Redesigning a minibinder against enoyl-CoA hydratase

The target is enoyl-CoA hydratase from Actinomycetota, possibly one domain of it.

Target sequence: MRTLNAVDELRALVGERLGTSSWHEITQERIQAFADATEDWERIHVDPDRAAATPFGVTIAHGLFTLSLGPKFQYEVLEMNGHSLALNYGYDKVRWISPVKVGSRLRMSLDLLAHEPLEGGSIFRTRQHFEIEGQDKPACVAESLFAYFD

Starting binder: SAEEKLLELLKEVKANGGKISDELKEKIKAALKEIVEELLKDYDVDPEYGDQYGEMRINLRDGNIKYSVGVIANVETSDIIEFDVYIYD

The predicted pose of the binder on its target:
């Protein structure tokens, strides 16, 4: 956990890795909950018997479920204090590289790439690198934008 | 067109009660690959990671019948990894 107490401390860390989260297990229960919330019930995600007949052999998580864990993982590696407001500003790039099989463990590394000024704050560009335990190719890579106001 | 070839194969799936023999599966994959190759002809793979998988949905109609095909493909090669067929009357 990296704890910062002013936005200027984050501005000073451009070019650095802010941290890497713990491993998080992807369970069928969590995949089903995401499917129910998003109404995306494609059988490859929610039907273990159907998925067993595929080249994957098991169900896979929705790509968007993996991405949606980004804030949770970021909270594990960065505690930001001394700001008046925080905003999830968006994404510039998202790529899904590898399917995430049920029972896999994911973690995220967070790199600070850049910042740009806003009135009273900055937009910070980060790279989110979602790893699958035991695998060289990542699950997902994303450039995420967060605004922090002084 | 590749979409017309796919539709005829999907009508066969419907006529078989939703069952897909191995022979029909390979014919559907061949038609899907043709469609996916055209869809991805201008797609730039990620230069750092190369191979990526893509999830796609193809919808075709025959009158009031909708055929929806979920597709997982390798976006670099357009090889079809898996597909699933949904039929709505």
């Amino acid at each position: 956990m990296r704890t910062l107490n002013a936005v200027d401390e984050l501005r000073a860390l451009v070019g650095e890795r802010l941290g890497t989260s713990s491993w998080h297990e992807i369970t069928q229960e969590r995949i089903q909950a995401f499917a129910d919330a998003t109404e995306d019930w494609e059988r490859i995600h929610v039907d273990p018997d159907r998925a067993a007949a595929t080249p994957f052999g098991v169900t896979i998580a929705h790509g968007l479920f993996t991405l949606s864990l980004g804030p949770k993982f970021q909270y594990e590696v960065l505690e930001m204090n001394g700001h008046s407001l925080a905003l999830n500003y968006g994404y510039d790039k998202v790529r899904w590289i590898s399917p995430v099989k049920v029972g896999s463990r994911l973690r995220m590394s967070l790199d600070l790439l850049a910042h740009e000024p806003l009135e009273g704050g900055s937009i910070f560009r980060t790279r989110q690198h979602f790893e699958i335990e035991g695998q060289d190719k990542p699950a997902c890579v994303a450039e995420s934008l967060f605004a922090y106001f002084d | 067109s590749a979409e017309e070839k796919l539709l005829e194969l999907l009508k066969e799936v419907k006529a078989n009660g939703g069952k897909i023999s191995d022979e029909l599966k390979e014919k559907i994959k061949a038609a899907l690959k043709e469609i996916v190759e055209e869809l991805l002809k201008d797609y730039d793979v990620d230069p750092e990671y190369g191979d990526q998988y893509g999830e796609m949905r193809i919808n075709l109609r025959d009158g009031n019948i909708k055929y929806s095909v979920g597709v997982i493909a390798n976006v670099e090669t357009s090889d079809i990894i898996e597909f699933d067929v949904y039929i709505y009357d």

All structures and outcomes are computed, not measured, with each effect drawn from a comparison of predicted interfaces.

Q: Round 1 applies A30E/V45D/G70A/E82W to the starting binder. E82 forms a salt bridge with target R50 and touches T54 and P55. Binder V45 and G70 graze the target, and A30 has no steady contact. What happens?

A: The calculation disfavors the variant, so the starting design remains the incumbent. Binder W82 meets target I44 and T54, but the salt bridge and backbone hydrogen bonds to target R43, R50 and K137 disappear. The new packing probably cannot repay these polar losses.

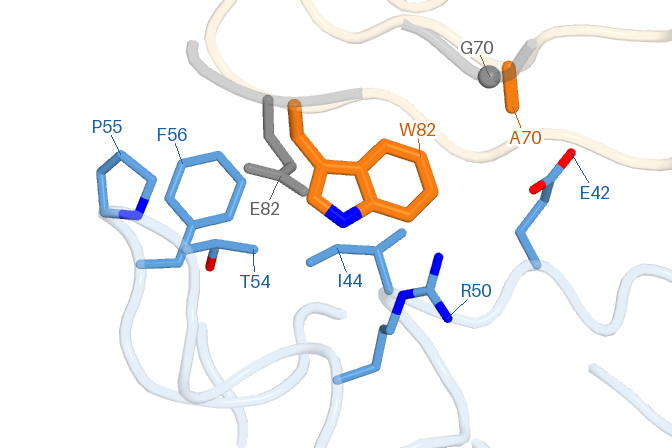
E82W and G70A near target E42, I44 and R50, with old side chains gray, new ones orange and target residues blue. Throughout, dashed lines are the polar contacts of just the one model drawn; the text counts only contacts that most of the models share.

Q: Round 2 tries Y53A/E55Q/R57Y. Binder Y53 lies against target W96 through P99, E55 grazes target H45 and I60, and R57 pairs with target E42. What is the effect?

A: The predicted effect is strongly negative, with no reliable binding arrangement. Losing the ring at 53 or the charge at 57 may be responsible.

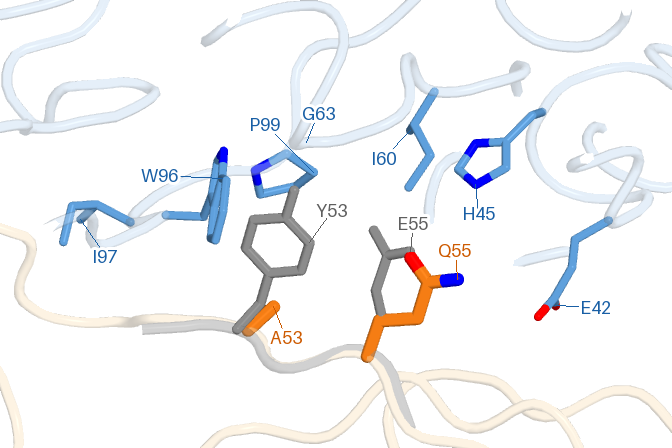
Y53A and E55Q, overlaid on the incumbent's pose, near target H45, W96 and P99.

Q: Round 3 makes Y43Q/Y49F/F83W. Binder Y43 brushes target R95, Y49 rests on target I97, P138 and V141, and backbone hydrogen bonds link Y49 and F83 to target K137 and R50, respectively. How does it fare?

A: It is disfavored. Binder F49 keeps the packing but loses the K137 bond, and Q43 leaves target R95, while W83 keeps its bond. The losses may outweigh gains elsewhere, including a backbone bond to target W96.

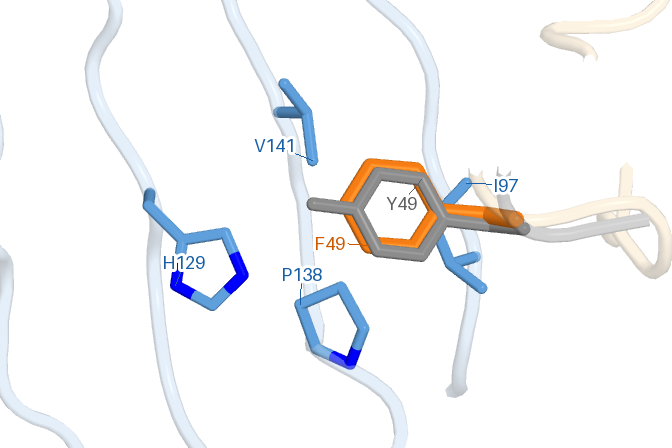
Y49F among target I97, P138 and V141.

Q: Round 4 brings Q52E/R57K/K66L. Binder Q52 touches target I97, R57 pairs with target E42, and K66 has no steady contact. What follows?

A: The calculation favors this variant, which becomes the incumbent. Binder E52 adds a salt bridge to target R95, and K57 preserves the one to target E42. The added charge pair plausibly helps, although no replacement is tested alone.

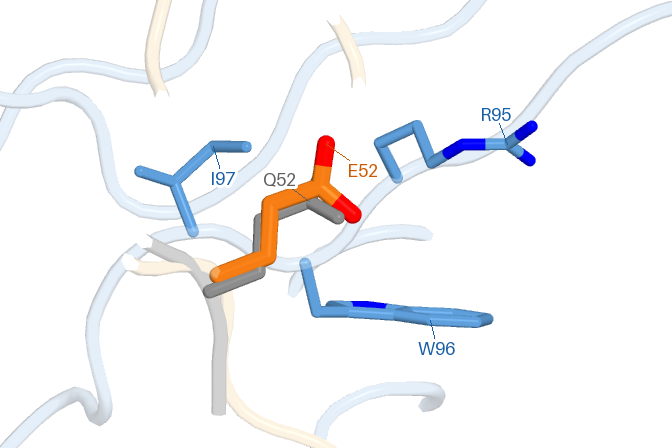
Q52E beside target R95 and I97.

Q: Round 5 tests E48V/D51F/E52D/Y86S. Binder E48, D51 and E52 pair with target R127, K137 and R95, respectively, and Y86 hydrogen-bonds to target E42 and R43. What is predicted?

A: The effect is strongly negative, and the binder cannot be placed confidently. Removing acids that face basic residues is one likely cost, and losing the tyrosine another.

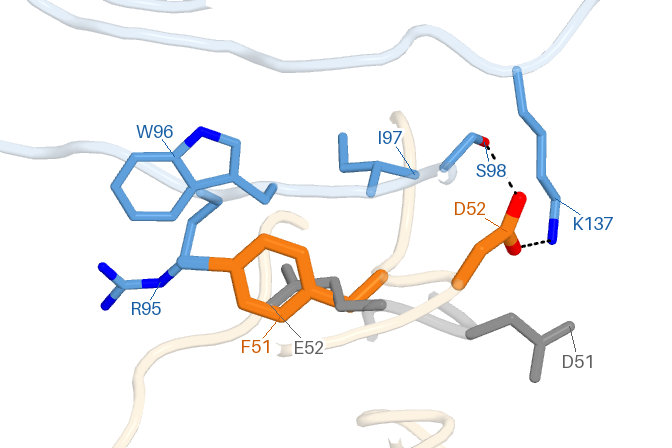
E52D and D51F near target R95, I97 and K137.

Q: Round 6 introduces Y43F/I72L/E82W. Binder Y43 hydrogen-bonds to target R95, I72 contacts target I44 and F56, and E82 pairs with target R50. How does it compare?

A: It is heavily disfavored. Binder F43 lacks the bonding hydroxyl, L72 loses target I44, and W82 trades the salt bridge for contact with that same I44. Each loss could contribute.

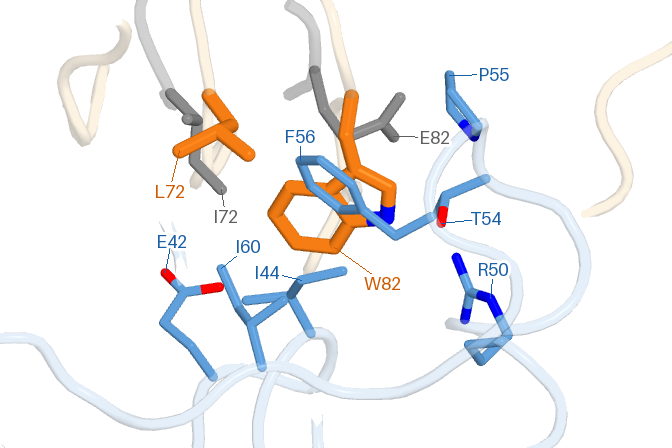
E82W and I72L near target I44, R50 and F56.

Q: Round 7 makes Y43H/D46T/E52D. Binder Y43 and E52 engage target R95, while D46 pairs with target K93. What results?

A: A large negative effect is predicted, with no dependable pose. Threonine cannot form a salt bridge, and the shorter side chains may reach target R95 poorly.

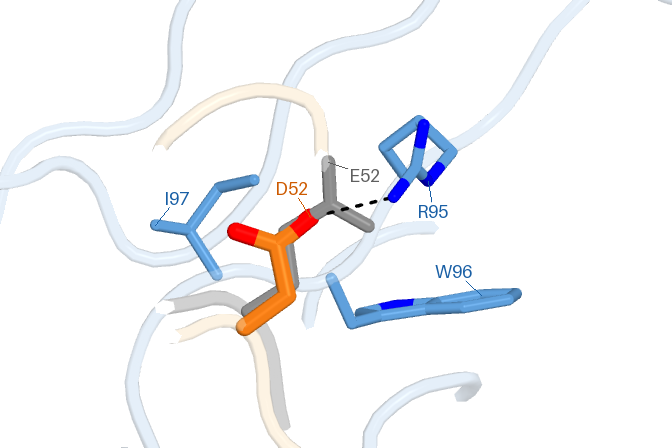
E52D beside target R95, W96 and I97.

Q: Round 8 tries Y49F/G70S/Y86E. Binder Y49 combines its hydrophobic packing with a hydrogen bond to target R127. Binder G70 grazes target E42, to which Y86 hydrogen-bonds. What happens?

A: The calculation strongly disfavors it and leaves its placement uncertain. Binder F49 lacks the hydroxyl, and E86 might be repelled by target E42.

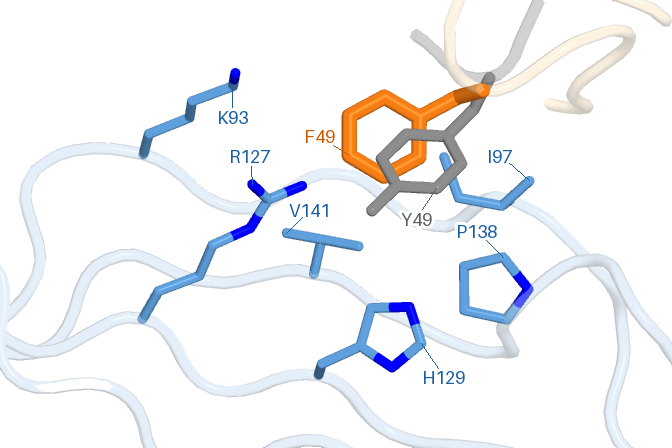
Y49F, overlaid on the incumbent's pose, near target I97, R127 and H129.

Q: Round 9 applies E48Q/E52L/E82H to binder glutamates paired with target R127, R95 and R50, respectively. What is the effect?

A: The predicted effect is strongly negative. Binder L52 and H82 still pack against the target, but the salt bridges vanish, as does binder Y43's hydrogen bond. Packing alone seems a poor substitute.

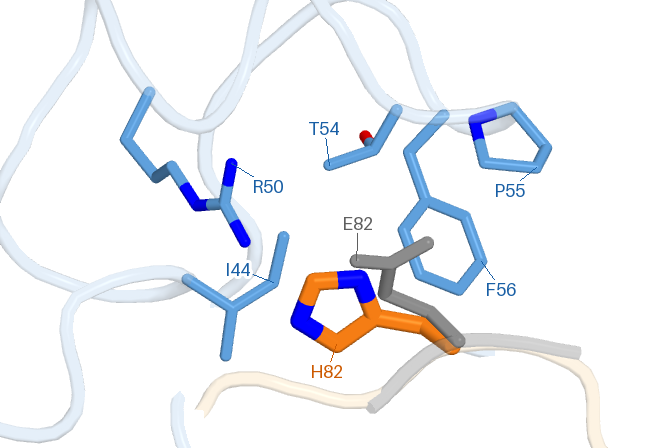
E82H near target I44, T54 and F56.

Q: Round 10 tests Y43Q/G70H/I72W. Binder Y43 bonds to target R95, G70 brushes target E42, and I72 sits against target I44 and F56. How does it fare?

A: It is disfavored by a wide margin, and no convincing complex emerges. Larger side chains at 70 and 72 may crowd the interface.

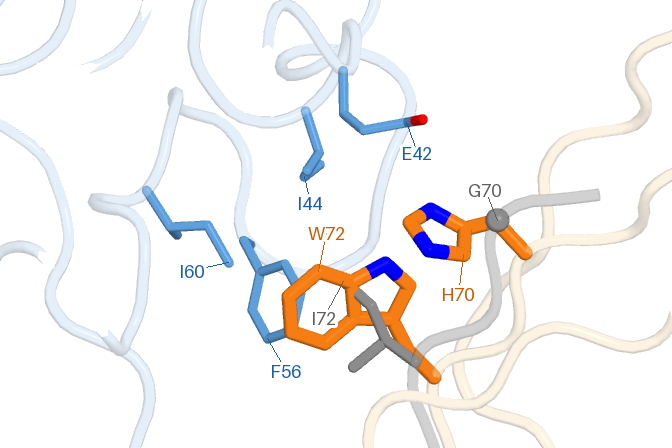
I72W and G70H near target E42, I44 and F56.

Q: Round 11 brings V45Y/G54V/I65T/E82Y. Of these binder residues, only E82 has steady contacts, with target R50 and T54. What follows?

A: The predicted effect is positive, and all four replacements carry forward. Binder Y82 packs against target E42, I44, R50 and T54, hydrogen-bonding to E42 and the R43 and I44 backbone. Binder Y45 only grazes the target, while V54 and T65 stay clear. Elsewhere, binder Y49 gains a bond to target H129, and E52 loses its salt bridge to target R95. A ring that also supplies new polar bonds may explain the gain, though E82Y is not isolated.

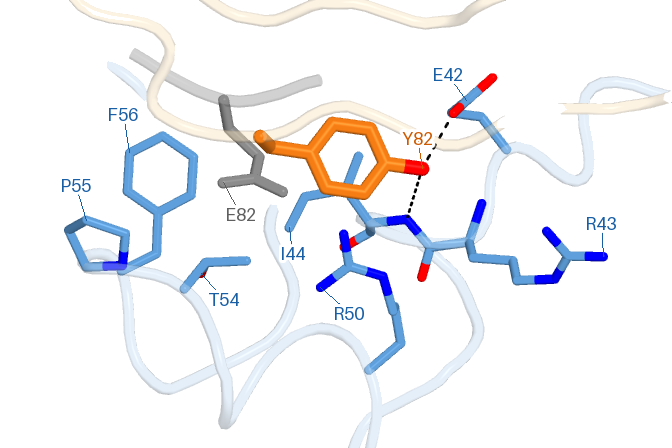
E82Y among target E42, R43, I44 and R50.

Q: Round 12 makes Y49R/I72L/Y82L. Binder Y49 nestles against target I97, H129, P138 and V141, I72 touches target I44 and F56, and Y82 bonds to target E42 through I44. What is predicted?

A: The calculation strongly disfavors the variant and finds no reliable pose. Arginine probably suits the largely nonpolar patch poorly, and leucine cannot reproduce Y82's hydrogen bonds.

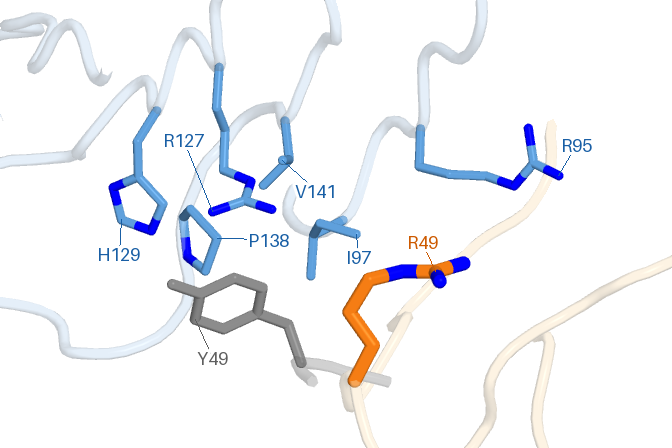
Y49R near target I97, R127, H129 and V141.

Q: Round 13 introduces D44E/D46F/Y49F/E52L. Binder D44 has a backbone bond with target R95, D46 pairs with target K93, and Y49 and E52 hydrogen-bond to target H129 and S98, respectively. What results?

A: The predicted effect is large and negative. Binder E44 takes over the K93 salt bridge, but those hydrogen bonds are lost. This loop appears to need polar groups alongside its packing.

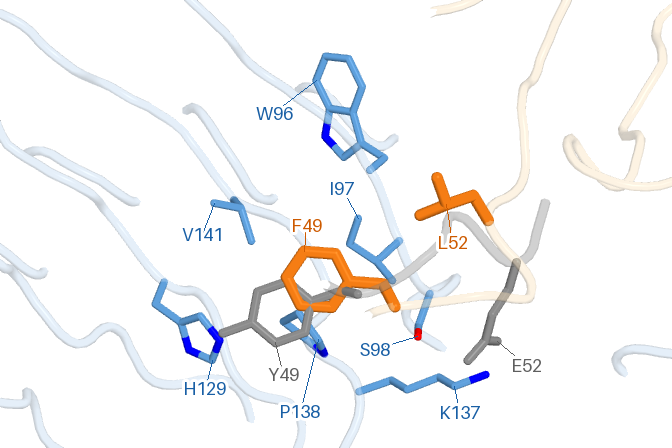
Y49F and E52L near target I97, S98 and H129.

Q: Round 14 tries Y45D/G50D/Y82W. Binder Y45 grazes target R95, G50 has a backbone bond with target K137, and Y82 bonds to target E42 through I44. How does it compare?

A: It is strongly disfavored, despite a salt bridge between binder D50 and target K137. Binder W82 packs without tyrosine's hydrogen bonds, and Y49 loses its bond to target H129, which together may outweigh the gain.

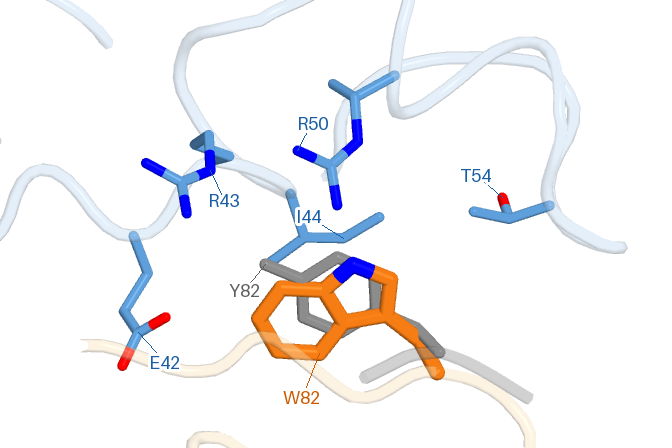
Y82W near target E42, I44 and T54.

Q: Round 15 tests Y45W/D46I/Y53I. Binder Y45 brushes target R95, D46 pairs with target K93, and Y53 covers target W96 through P99. What happens?

A: A strongly negative effect is predicted. Binder W45 leans on target R95, but I46 loses contact, and I53, despite a backbone bond to target I97, packs against only P99. The missing charge and reduced coverage are plausible causes.

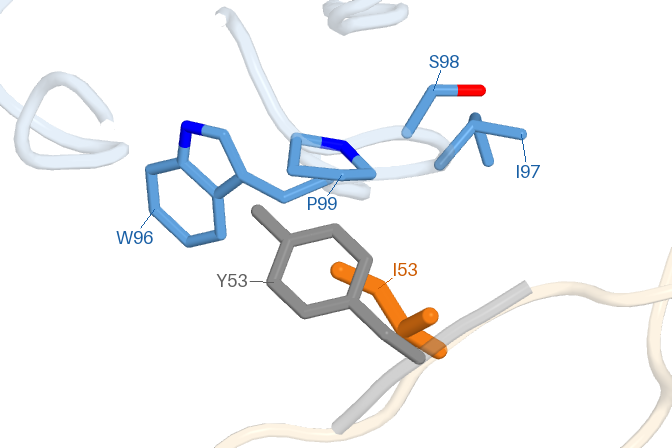
Y53I beside target W96, I97, S98 and P99.

Q: Round 16 applies E48T/D51G/I72Y/I81L. Binder E48 and D51 pair with target R127 and R95, I72 touches target I44 and F56, and I81 touches target P55 and F56. What is the effect?

A: The calculation heavily disfavors it. Binder Y72 also reaches target I60, while L81 merely grazes target P55. Binder positions 46, 48 and 51 lose their salt bridges, probably costing more than a new one from D44 restores.

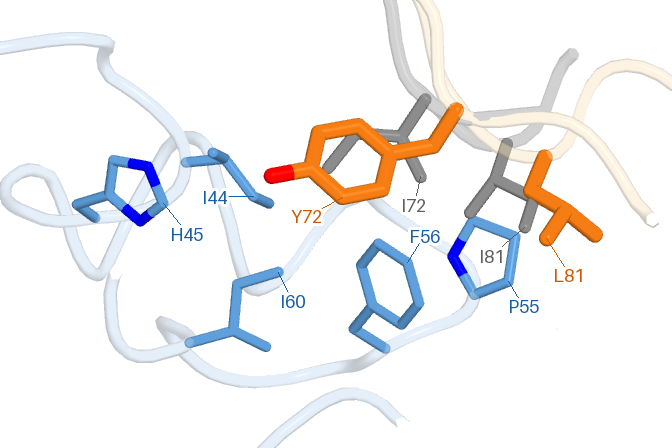
I72Y and I81L near target I44, P55, F56 and I60.

Q: Round 17 makes K19E/Y43F/Y82W. Binder K19 has no steady contact, Y43 hydrogen-bonds to target R95, and Y82 to target E42 through I44. How does it fare?

A: The predicted effect is strongly negative. Binder F43 only brushes target R95, and W82 packs against target R43, I44 and T54 without hydrogen bonds, again suggesting that the hydroxyls matter.

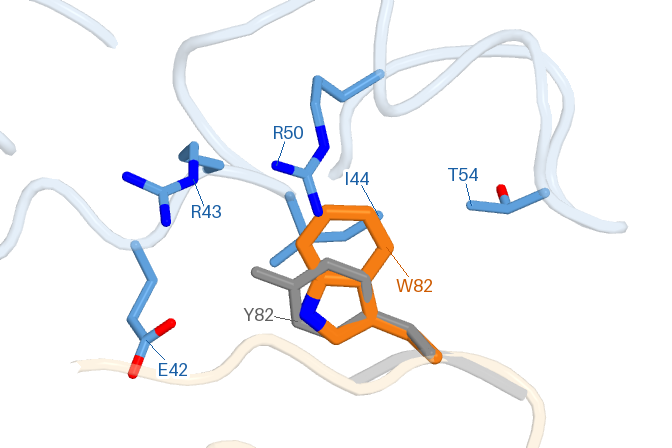
Y82W near target R43, I44 and T54.

Q: Round 18 brings E8A/G50R/I81L. Binder E8 has no steady contact, G50 has a backbone bond with target K137, and I81 rests on target P55 and F56. What follows?

A: The variant is favored and becomes the incumbent. Binder R50 keeps the backbone bond, L81 retains only target F56, and A8 stays clear. Binder E52 gains a salt bridge to target K137, while Y49 loses its backbone bond there. These mixed changes do not clearly explain the gain.

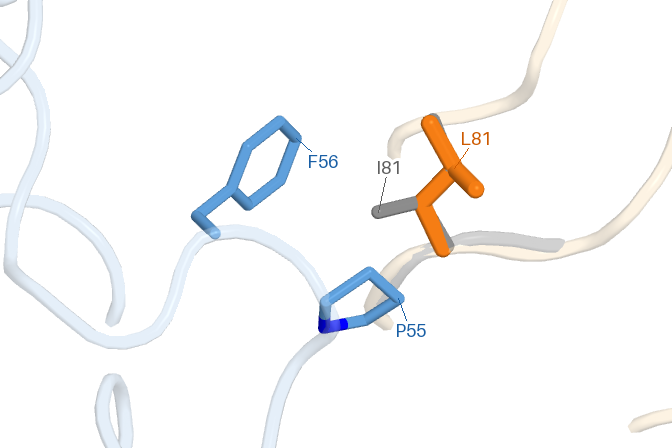
I81L beside target P55 and F56.

The best design overall carries E8A/V45Y/G50R/Q52E/G54V/R57K/I65T/K66L/I81L/E82Y. The calculation strongly favors it over the start and models its interface confidently.

Final binder: SAEEKLLALLKEVKANGGKISDELKEKIKAALKEIVEELLKDYDYDPEYRDEYVEMKINLRDGNTLYSVGVIANVETSDILYFDVYIYD

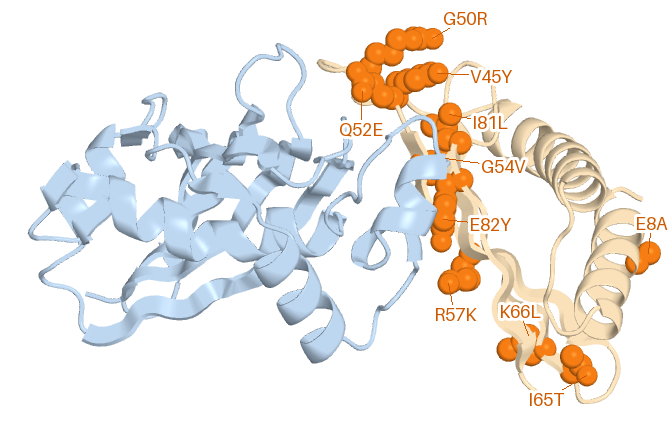
The final complex, with the target pale blue, the binder pale orange and side chains that differ from the start as orange spheres.

The predictions favor a binder that engages two regions of this target, although grouped replacements leave each position's role an inference. The first calls for an acidic loop, with binder D46, E48, D51 and E52 facing target K93, R127, R95 and K137, respectively. Tyrosines complete it: Y43 hydrogen-bonds to target R95, Y49 lies against target I97, H129, P138 and V141, and Y53 covers target W96 through P99.

In the second region, the predictions favor tyrosines at binder 82 and 86 that both pack and hydrogen-bond around target E42 and R43. They are supported by a positive charge at 57 for target E42, an acid at 84 for target R43 and R50, and aliphatic side chains against target F56: isoleucine at 72, and leucine or isoleucine at 81. Combinations that strip the loop's acids, replace these tyrosines, enlarge 70 or 72, or put tryptophan at 82 are disfavored.